# Editing a nanobody against a bacterial DUF4258 protein

The surface covered by this nanobody was a patch of helices and adjoining loops, where aromatic and aliphatic side chains lay among charged groups and exposed backbone. It belonged to the target, a bacterial DUF4258 domain-containing protein. All structures and binding outcomes here were computed, and none came from an assay.

Target sequence: MGRRRIARLVKAGEYQMTRHAYDQMIARDIFIRQVEDAVVNGRVAGRWAERDGEKLAIIGERFNGDFIKVVVKDSEIPKVITVCYPYEEID

Starting nanobody: QLQLVESGGGLVQAGGSLRLSCTASGSAGEMGWFRQGPGKEREFVAVISVSSGSTYYVDSVKGRFTISRDNAKNTLYLQMNSLKSEDTAVYYCAAGQVVGELFRRYWGKGTRVTVSS

This is the structural model for those sequences.
């Protein structure tokens, strides 16, 4: 499993997003298109080992030099679980 | 299920204007427009945040297209001015909604816009 697999599946629309991540996205005026672009084109800034796979923190540019942080669980169907700014703690 | 119904497409001369509408059956956090030209993949056009009103456009339509929303009617609009032949496409309304614990994106059936020279 890995970063390239997640990017391919997200680009194909084969992923899930939690209610929490969606609410974070809305609160910050981050669009779903920007989340997808960040996962596909962004840079991995962190990893955490989990029982069922890892979580990856990916930093990508949304536009105009602004950056966002997206946390994706590396499961059979990738799951976006966090959307925030790079300076924010991951909840 | 969130349902999206587009209207307002048609035939228009280059340089002309057209206004598209999309009515949603329920609430969404963001709504937007995509388009698919002949022999092309579906491409992003514009998006609006329902809560803040913030907008974002693809570069090729900036200054010519305006996305807006009537919150009371759950209706999304796309005002298209200074139309070019390159704008010929089927225009799709898109919206996102949380169902249970997961986010889902929904699409309308599309409305055809033809720009003649």
């Amino acid at each position: 499993m890995g970063r390239r697999r997640i990017a391919r599946l997200v680009k194909a629309g084969e992923y899930q997003m939690t209610r929490h991540a969606y609410d974070q996205m809305i609160a910050r005026d981050i669009f779903i298109r920007q989340v997808e672009d960040a996962v596909v084109n962004g840079r991995v800034a962190g990893r955490w080992a989990e029982r069922d796979g890892e979580k990856l923190a990916i930093i990508g540019e949304r536009f105009n030099g602004d950056f966002i942080k997206v946390v994706v669980k590396d499961s059979e169907i990738p799951k976006v679980i966090t959307v925030c700014y790079p300076y924010e703690e991951i909840d | 299920q969130l349902q999206l119904v587009e209207s307002g497409g048609g035939l228009v001369q280059a340089g002309g204007s057209l206004r598209l509408s999309c009515t949603a059956s329920g609430s969404a956090g963001e709504m937007g427009w995509f388009r698919q030209g002949p022999g092309k993949e579906r491409e992003f056009v514009a998006v609006i945040s329902v809560s803040s009103g913030s907008t974002y456009y693809v570069d090729s339509v900036k200054g010519r297209f305006t996305i807006s929303r009537d919150n009371a009617k759950n209706t999304l609009y796309l005002q298209m001015n200074s139309l070019k032949s390159e704008d010929t496409a089927v225009y799709y309304c898109a919206a996102g909604q949380v169902v249970g614990e997961l986010f889902r994106r929904y699409w309308g059936k599309g409305t055809r816009v033809t720009v003649s020279s």

Residues are numbered sequentially along each chain, not by an antibody scheme. Each design was made from, and compared with, the best one so far, called the reference. The starting nanobody was the first reference.

## E30V, V47R and G100V

Binder E30, in CDR1, lay against target F31 and I32 and hydrogen-bonded to the I32 backbone. Binder V47, just before CDR2, also touched target F31, while G100 in CDR3 grazed target R19. After E30V, V47R and G100V, the binder was predicted to hold the target far more loosely than the reference did.

No reliable pose emerged. Losing a hydrogen bond or forcing a charge against an aromatic ring could have hurt, but the effects could not be separated.

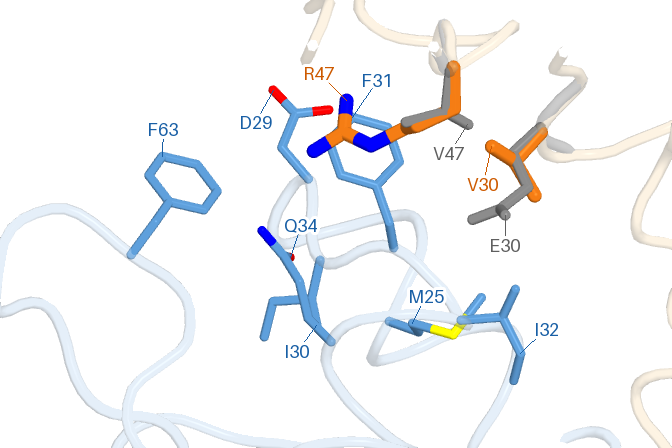
E30V and V47R are laid onto the earlier pose near target F31 and I32, with old side chains gray, new ones orange and target residues blue. Throughout, dashed lines are the polar contacts of just the one model drawn; the text goes by what most predictions agree on, which may be fewer bonds.

## S49T and S54P

In CDR2, binder S49 rested on target F31 and S54 hydrogen-bonded to target D29. In the S49T and S54P variant, predicted recognition of the target was poorer.

The binder's placement was uncertain. Proline lacks a hydrogen-bond donor and restricts the backbone, so it may have disturbed this loop, although threonine's extra methyl group could also have contributed.

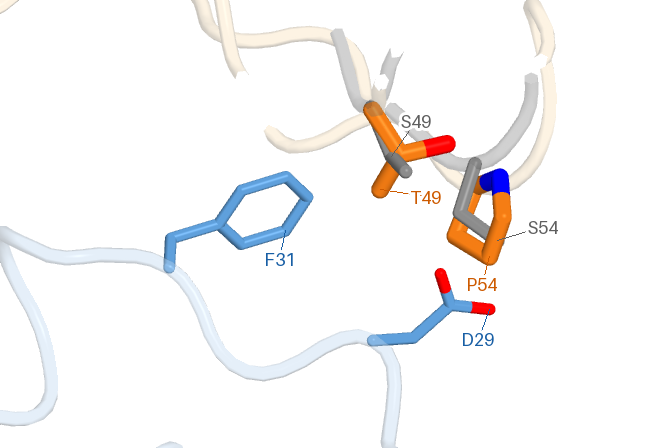
S54P and S49T are laid onto the earlier pose beside target D29 and F31.

## I48T, E101V and F103L

Binder I48 only brushed target F31. In CDR3, E101 and F103 made backbone-to-backbone hydrogen bonds with target R19 and M17, respectively, and the F103 ring touched target M17, Y22 and I32. Together, I48T, E101V and F103L seemed to hurt predicted binding.

The new contacts could not be read reliably. Side-chain edits preserve these backbone groups, so altered packing or loop shape was a possible cause.

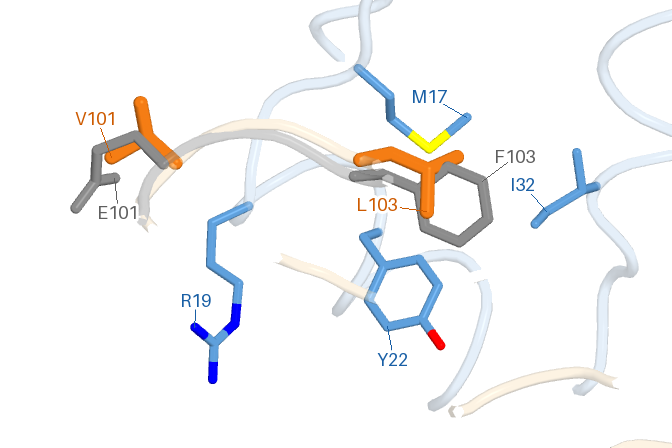
F103L and E101V are shown with target M17, R19, Y22 and I32.

## R105E

Binder R105, late in CDR3, leaned on target I32 and formed a salt bridge with target E36. The modelled interaction of the R105E variant kept roughly the strength of the reference, which stayed in place.

Glutamate put a negative charge close to target E36. That even a charge reversal was tolerated suggested that the salt bridge contributed little.

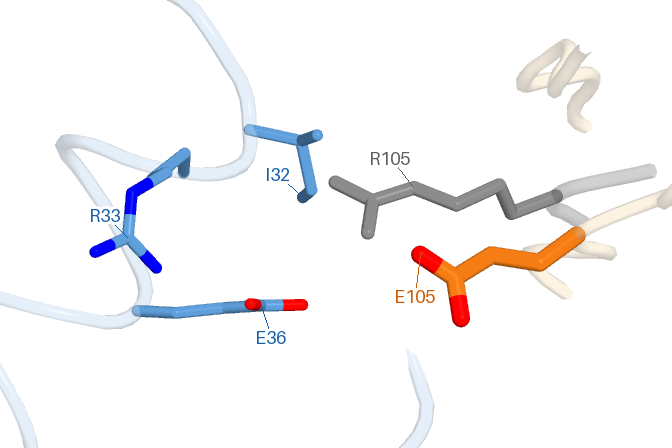
R105E is shown with target I32, R33 and E36.

## S52R, V98W and R105Y

Binder S52 hydrogen-bonded to target D29, V98 sat against target R19 and Y22, and R105 met target I32 and E36. The binder was altered by S52R, V98W and R105Y, and its predicted grip loosened.

No dependable pose was found. Arginine and tryptophan may have been too bulky for sites that had held small residues, but no edit was tested alone.

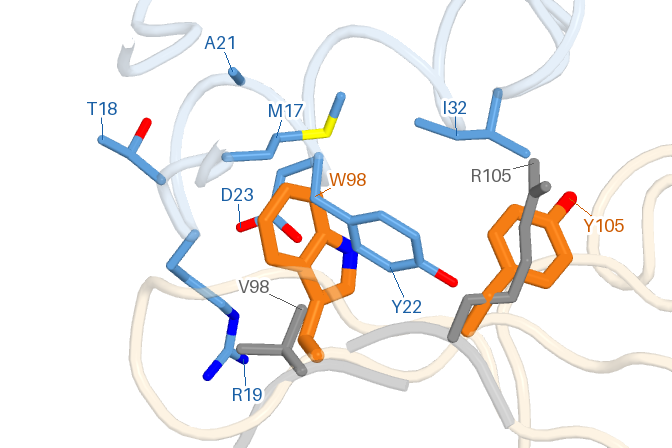
V98W and R105Y are laid onto the earlier pose near target R19, Y22 and I32.

## E30A

E30A trimmed to a methyl group the binder side chain that touched target F31 and I32 and bonded to the I32 backbone. Afterward, the binder was expected to hold on more loosely than the reference.

Its position was unresolved, but this single edit implicated the glutamate side chain. Alanine probably lacked both the reach and the hydrogen-bond acceptor that the site needed.

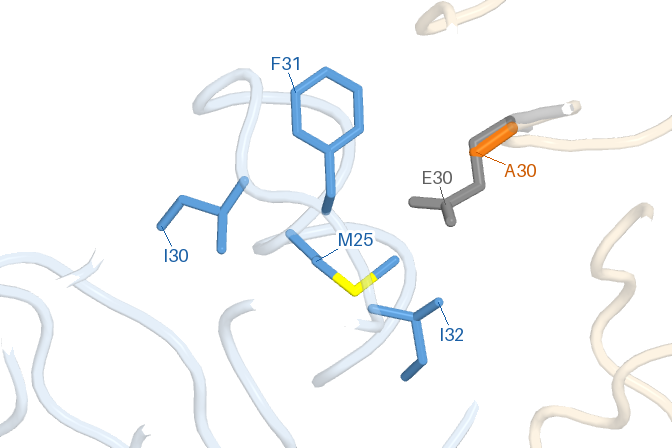
E30A is laid onto the earlier pose near target M25, I30, F31 and I32.

## F103V

Binder F103 paired its backbone with target M17 and set its ring against target M17, Y22 and I32. In the F103V variant, computed recognition was far better, and this design became the reference.

Valine kept the backbone bond and the packing with target M17 and Y22, but no longer reached I32. The contacts alone did not explain the gain. A compact, beta-branched residue may have fitted more easily and favored the extended backbone needed for pairing.

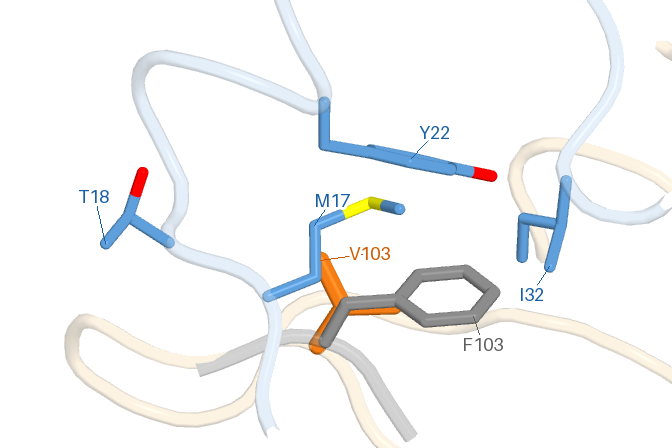
F103V is shown with target M17, T18, Y22 and I32.

## E30M and Y56Q

In the new reference, binder E30 retained its contacts with target F31 and I32, and its backbone bonded to target Y22. Binder Y56, just after CDR2, touched target F31 and Q34. E30M with Y56Q appeared to hurt predicted binding severely.

The complex could not be modelled with confidence. Methionine is a poor substitute for a carboxylate as a hydrogen-bond acceptor, and glutamine offers no ring for packing, so either edit could have been costly.

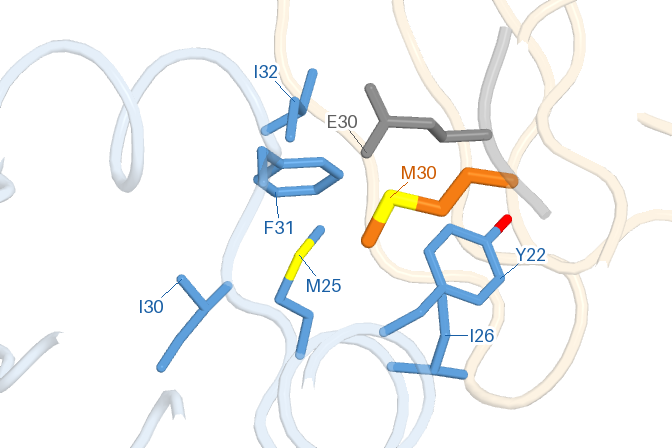
E30M is shown with target Y22, M25, F31 and I32.

## R105P

Binder R105 still touched target I32 and paired with target E36. The modelled interaction of the R105P variant lost a great deal of strength against the reference.

Proline merely grazed target Y15. Since glutamate had been tolerated here, the lost salt bridge was an unlikely explanation. More probably, proline's ring and missing amide hydrogen distorted CDR3.

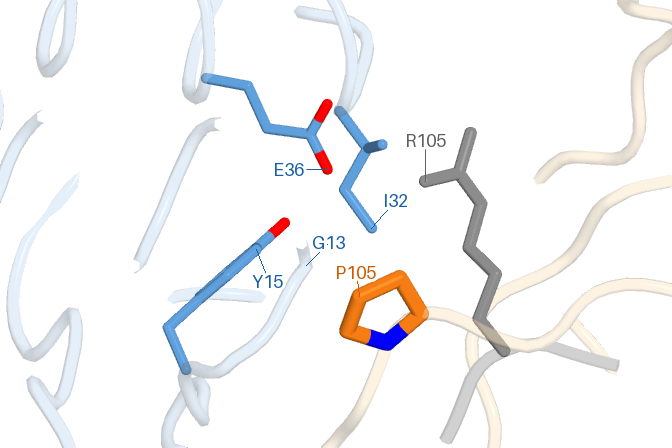
R105P is shown with target Y15, I32 and E36.

## V103Y and R105Y

Binder V103 lay against target M17 and Y22, and R105 against target I32 and E36. V103Y and R105Y placed tyrosine at both sites, and the predicted grip loosened greatly.

Both rings reached target I32. Binder Y103 kept valine's backbone bond and packing partners, while the salt bridge at 105 vanished. Crowding at 103 would fit the earlier advantage of valine over phenylalanine, though the second tyrosine may have shared the blame.

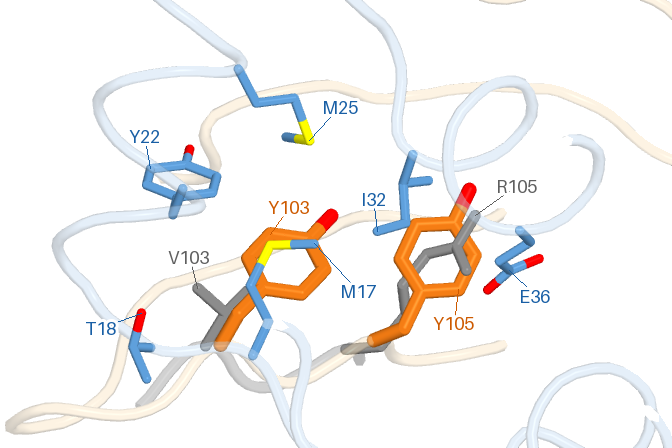
V103Y and R105Y are shown with target M17, Y22, I32 and E36.

## G96V, V103F and R105F

Binder G96, early in CDR3, bonded through its backbone to target Y22. Binder V103 touched target M17 and Y22, and R105 met target I32 and E36. After G96V, V103F and R105F, the binder was predicted to hold on far more loosely than the reference.

No trustworthy pose resulted. Restoring F103 undid a large gain and might have been enough, leaving the roles of the other edits unknown.

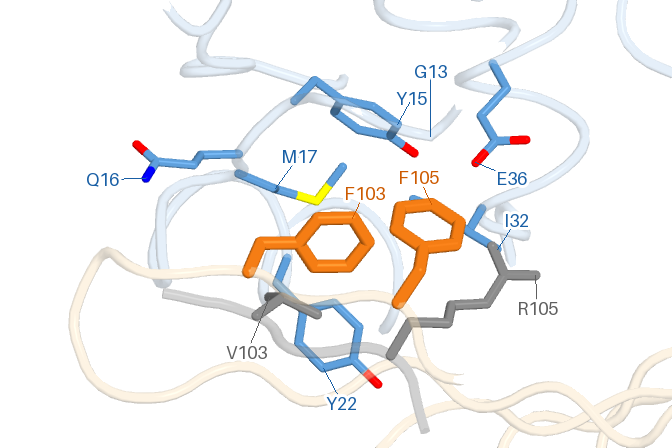
V103F and R105F are shown with target M17, Y22, I32 and E36.

## R105Q

R105Q put a neutral amide where the binder's arginine had touched target I32 and paired with target E36. Predicted recognition was essentially intact, and the reference was retained.

Glutamine only brushed target I32, again suggesting that this position did not need a positive charge.

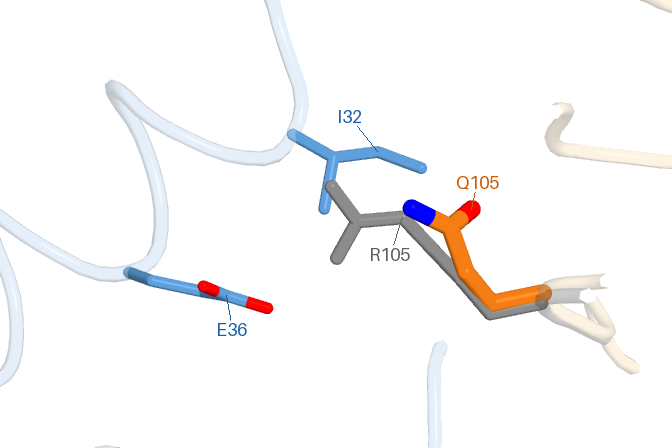
R105Q is shown with target I32 and E36.

## S49R, V98L and R105Q

Binder S49 touched target F31, V98 touched target R19 and Y22, and R105 met target I32 and E36. S49R, V98L and R105Q together seemed to help predicted binding, and all passed into the new reference.

Binder R49 reached target I26 as well as F31 and hydrogen-bonded to the target I30 backbone. Binder L98 added target M17, while Q105 bonded to target R33 and E36. Elsewhere, binder E30 and Y56 gained bonds to the backbones of target R33 and R62, respectively, and binder S52 lost its bond to target D29.

Arginine's long stem and hydrogen-bond donors plausibly suited a hydrophobic patch bordered by backbone. R105Q alone had been neutral, which pointed toward the other edits or a combined effect.

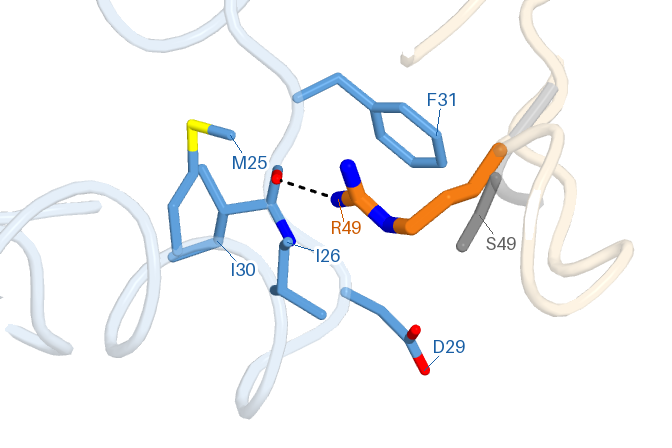
S49R is shown with target I26, D29, I30 and F31.

## Q97R and L98V

In CDR3, binder Q97 grazed target I32, and L98 lay against target M17, R19 and Y22. With Q97R and L98V, the modelled interaction gained strength, and this design became the reference.

Binder R97 made no lasting target contact, and the restored V98 kept target R19 and Y22 but gave up M17. Binder E30 gained packing and hydrogen bonds with target Y22 while losing its bond to target R33. A small shift in seating may have helped, though neither edit could be credited alone. Leucine at 98 was evidently dispensable.

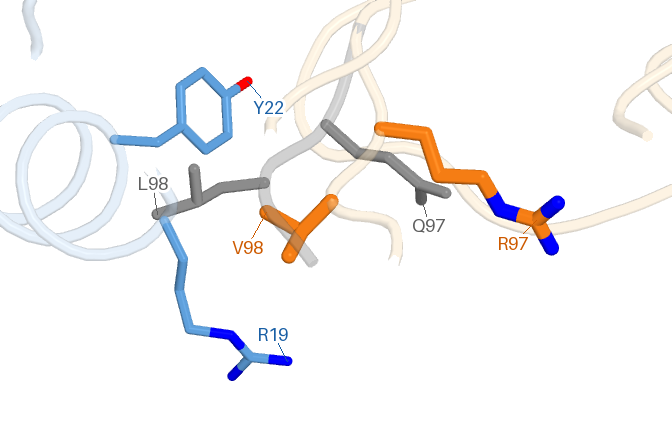
L98V and Q97R are shown near target R19 and Y22, with the old binder laid onto the new pose.

## G96I and Q105R

Binder G96 now only skimmed target Y22 and I32, while Q105 rested on target I32 and bonded to target E36. The binder was altered by G96I and Q105R, and its computed grip loosened.

Isoleucine pressed against target Y22 and I32, and salt bridges formed from binder R105 to target E36 and from binder R49 to target D29. However, binder E30 lost its packing and bonds with target Y22. The added bulk at 96 may have displaced contacts worth more than the new ones.

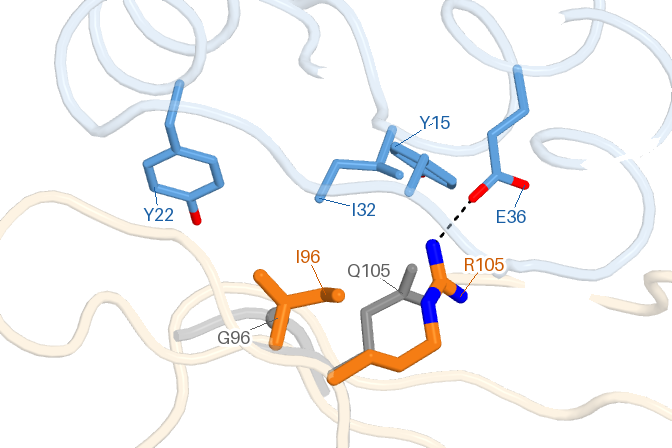
Q105R and G96I are shown with target Y15, Y22, I32 and E36.

## G29S and E30D

Binder G29 grazed target Y22, while E30 lay against target Y22, F31 and I32 and bonded to Y22 and the I32 backbone. After G29S and E30D, the binder was predicted to hold on more loosely than the reference.

Serine settled against target Y22, but aspartate scarcely reached Y22 or F31. Binder R49 lost a bond to target Y22, and Q105 lost target I32 and E36. Aspartate keeps glutamate's charge on a shorter chain, so reach probably mattered, although serine could also have interfered.

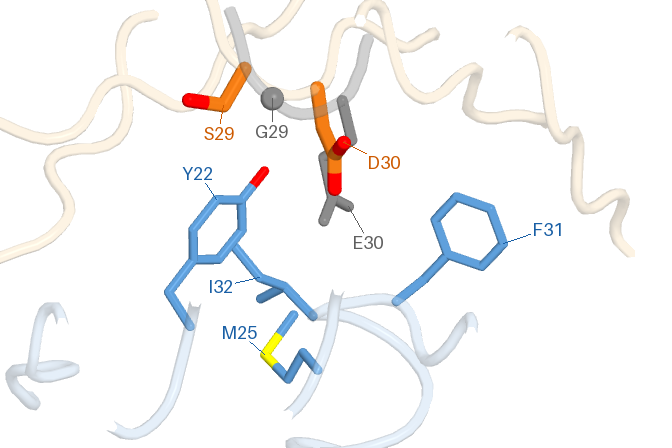
E30D and G29S are shown with target Y22, M25, F31 and I32.

## The resulting nanobody and what the target favored

The best design came from the Q97R and L98V step. It differed from the start by S49R, Q97R, F103V and R105Q, and was predicted to bind far better, with a confidently modelled interface.

Final sequence: QLQLVESGGGLVQAGGSLRLSCTASGSAGEMGWFRQGPGKEREFVAVIRVSSGSTYYVDSVKGRFTISRDNAKNTLYLQMNSLKSEDTAVYYCAAGRVVGELVRQYWGKGTRVTVSS

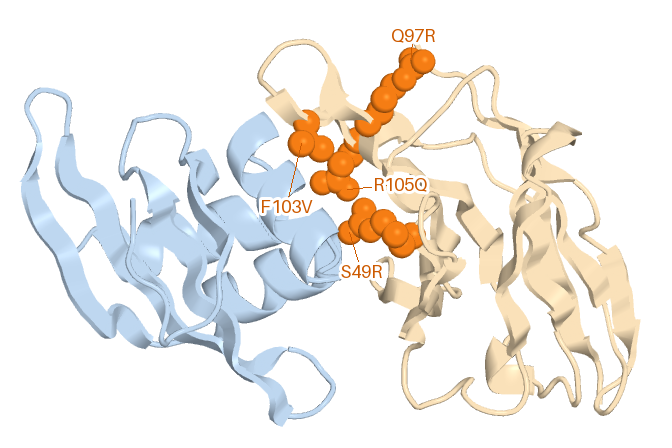
The whole final complex is shown with the target pale blue, the binder pale orange and the side chains that differ from the start as orange spheres.

The predictions favored a binder that covered target Y22, F31 and I32 while hydrogen-bonding to nearby backbone. Glutamate at binder position 30 did both, and every design that replaced it fared worse. Binder positions 101 and 103 paired with the backbone of target R19 and M17, and compact valine at 103 gave the only gain traced to a single edit.

Around this core, the favored binder set R49 against target I26 and F31, with bonds to target Y22 and the I30 backbone. It kept V47 and Y56 on target F31, S54 bonded to target D29, and a modest aliphatic residue at 98 against target R19 and Y22. Binder position 105 accepted flexible polar side chains, whether positive, negative or neutral.

The predictions argued against shortening binder E30, placing an aromatic ring at 103 or putting proline at 105. Less certainly, because those edits came in combinations, they disfavored bulk at 96, tryptophan at 98, aromatic rings at 105 and proline at 54.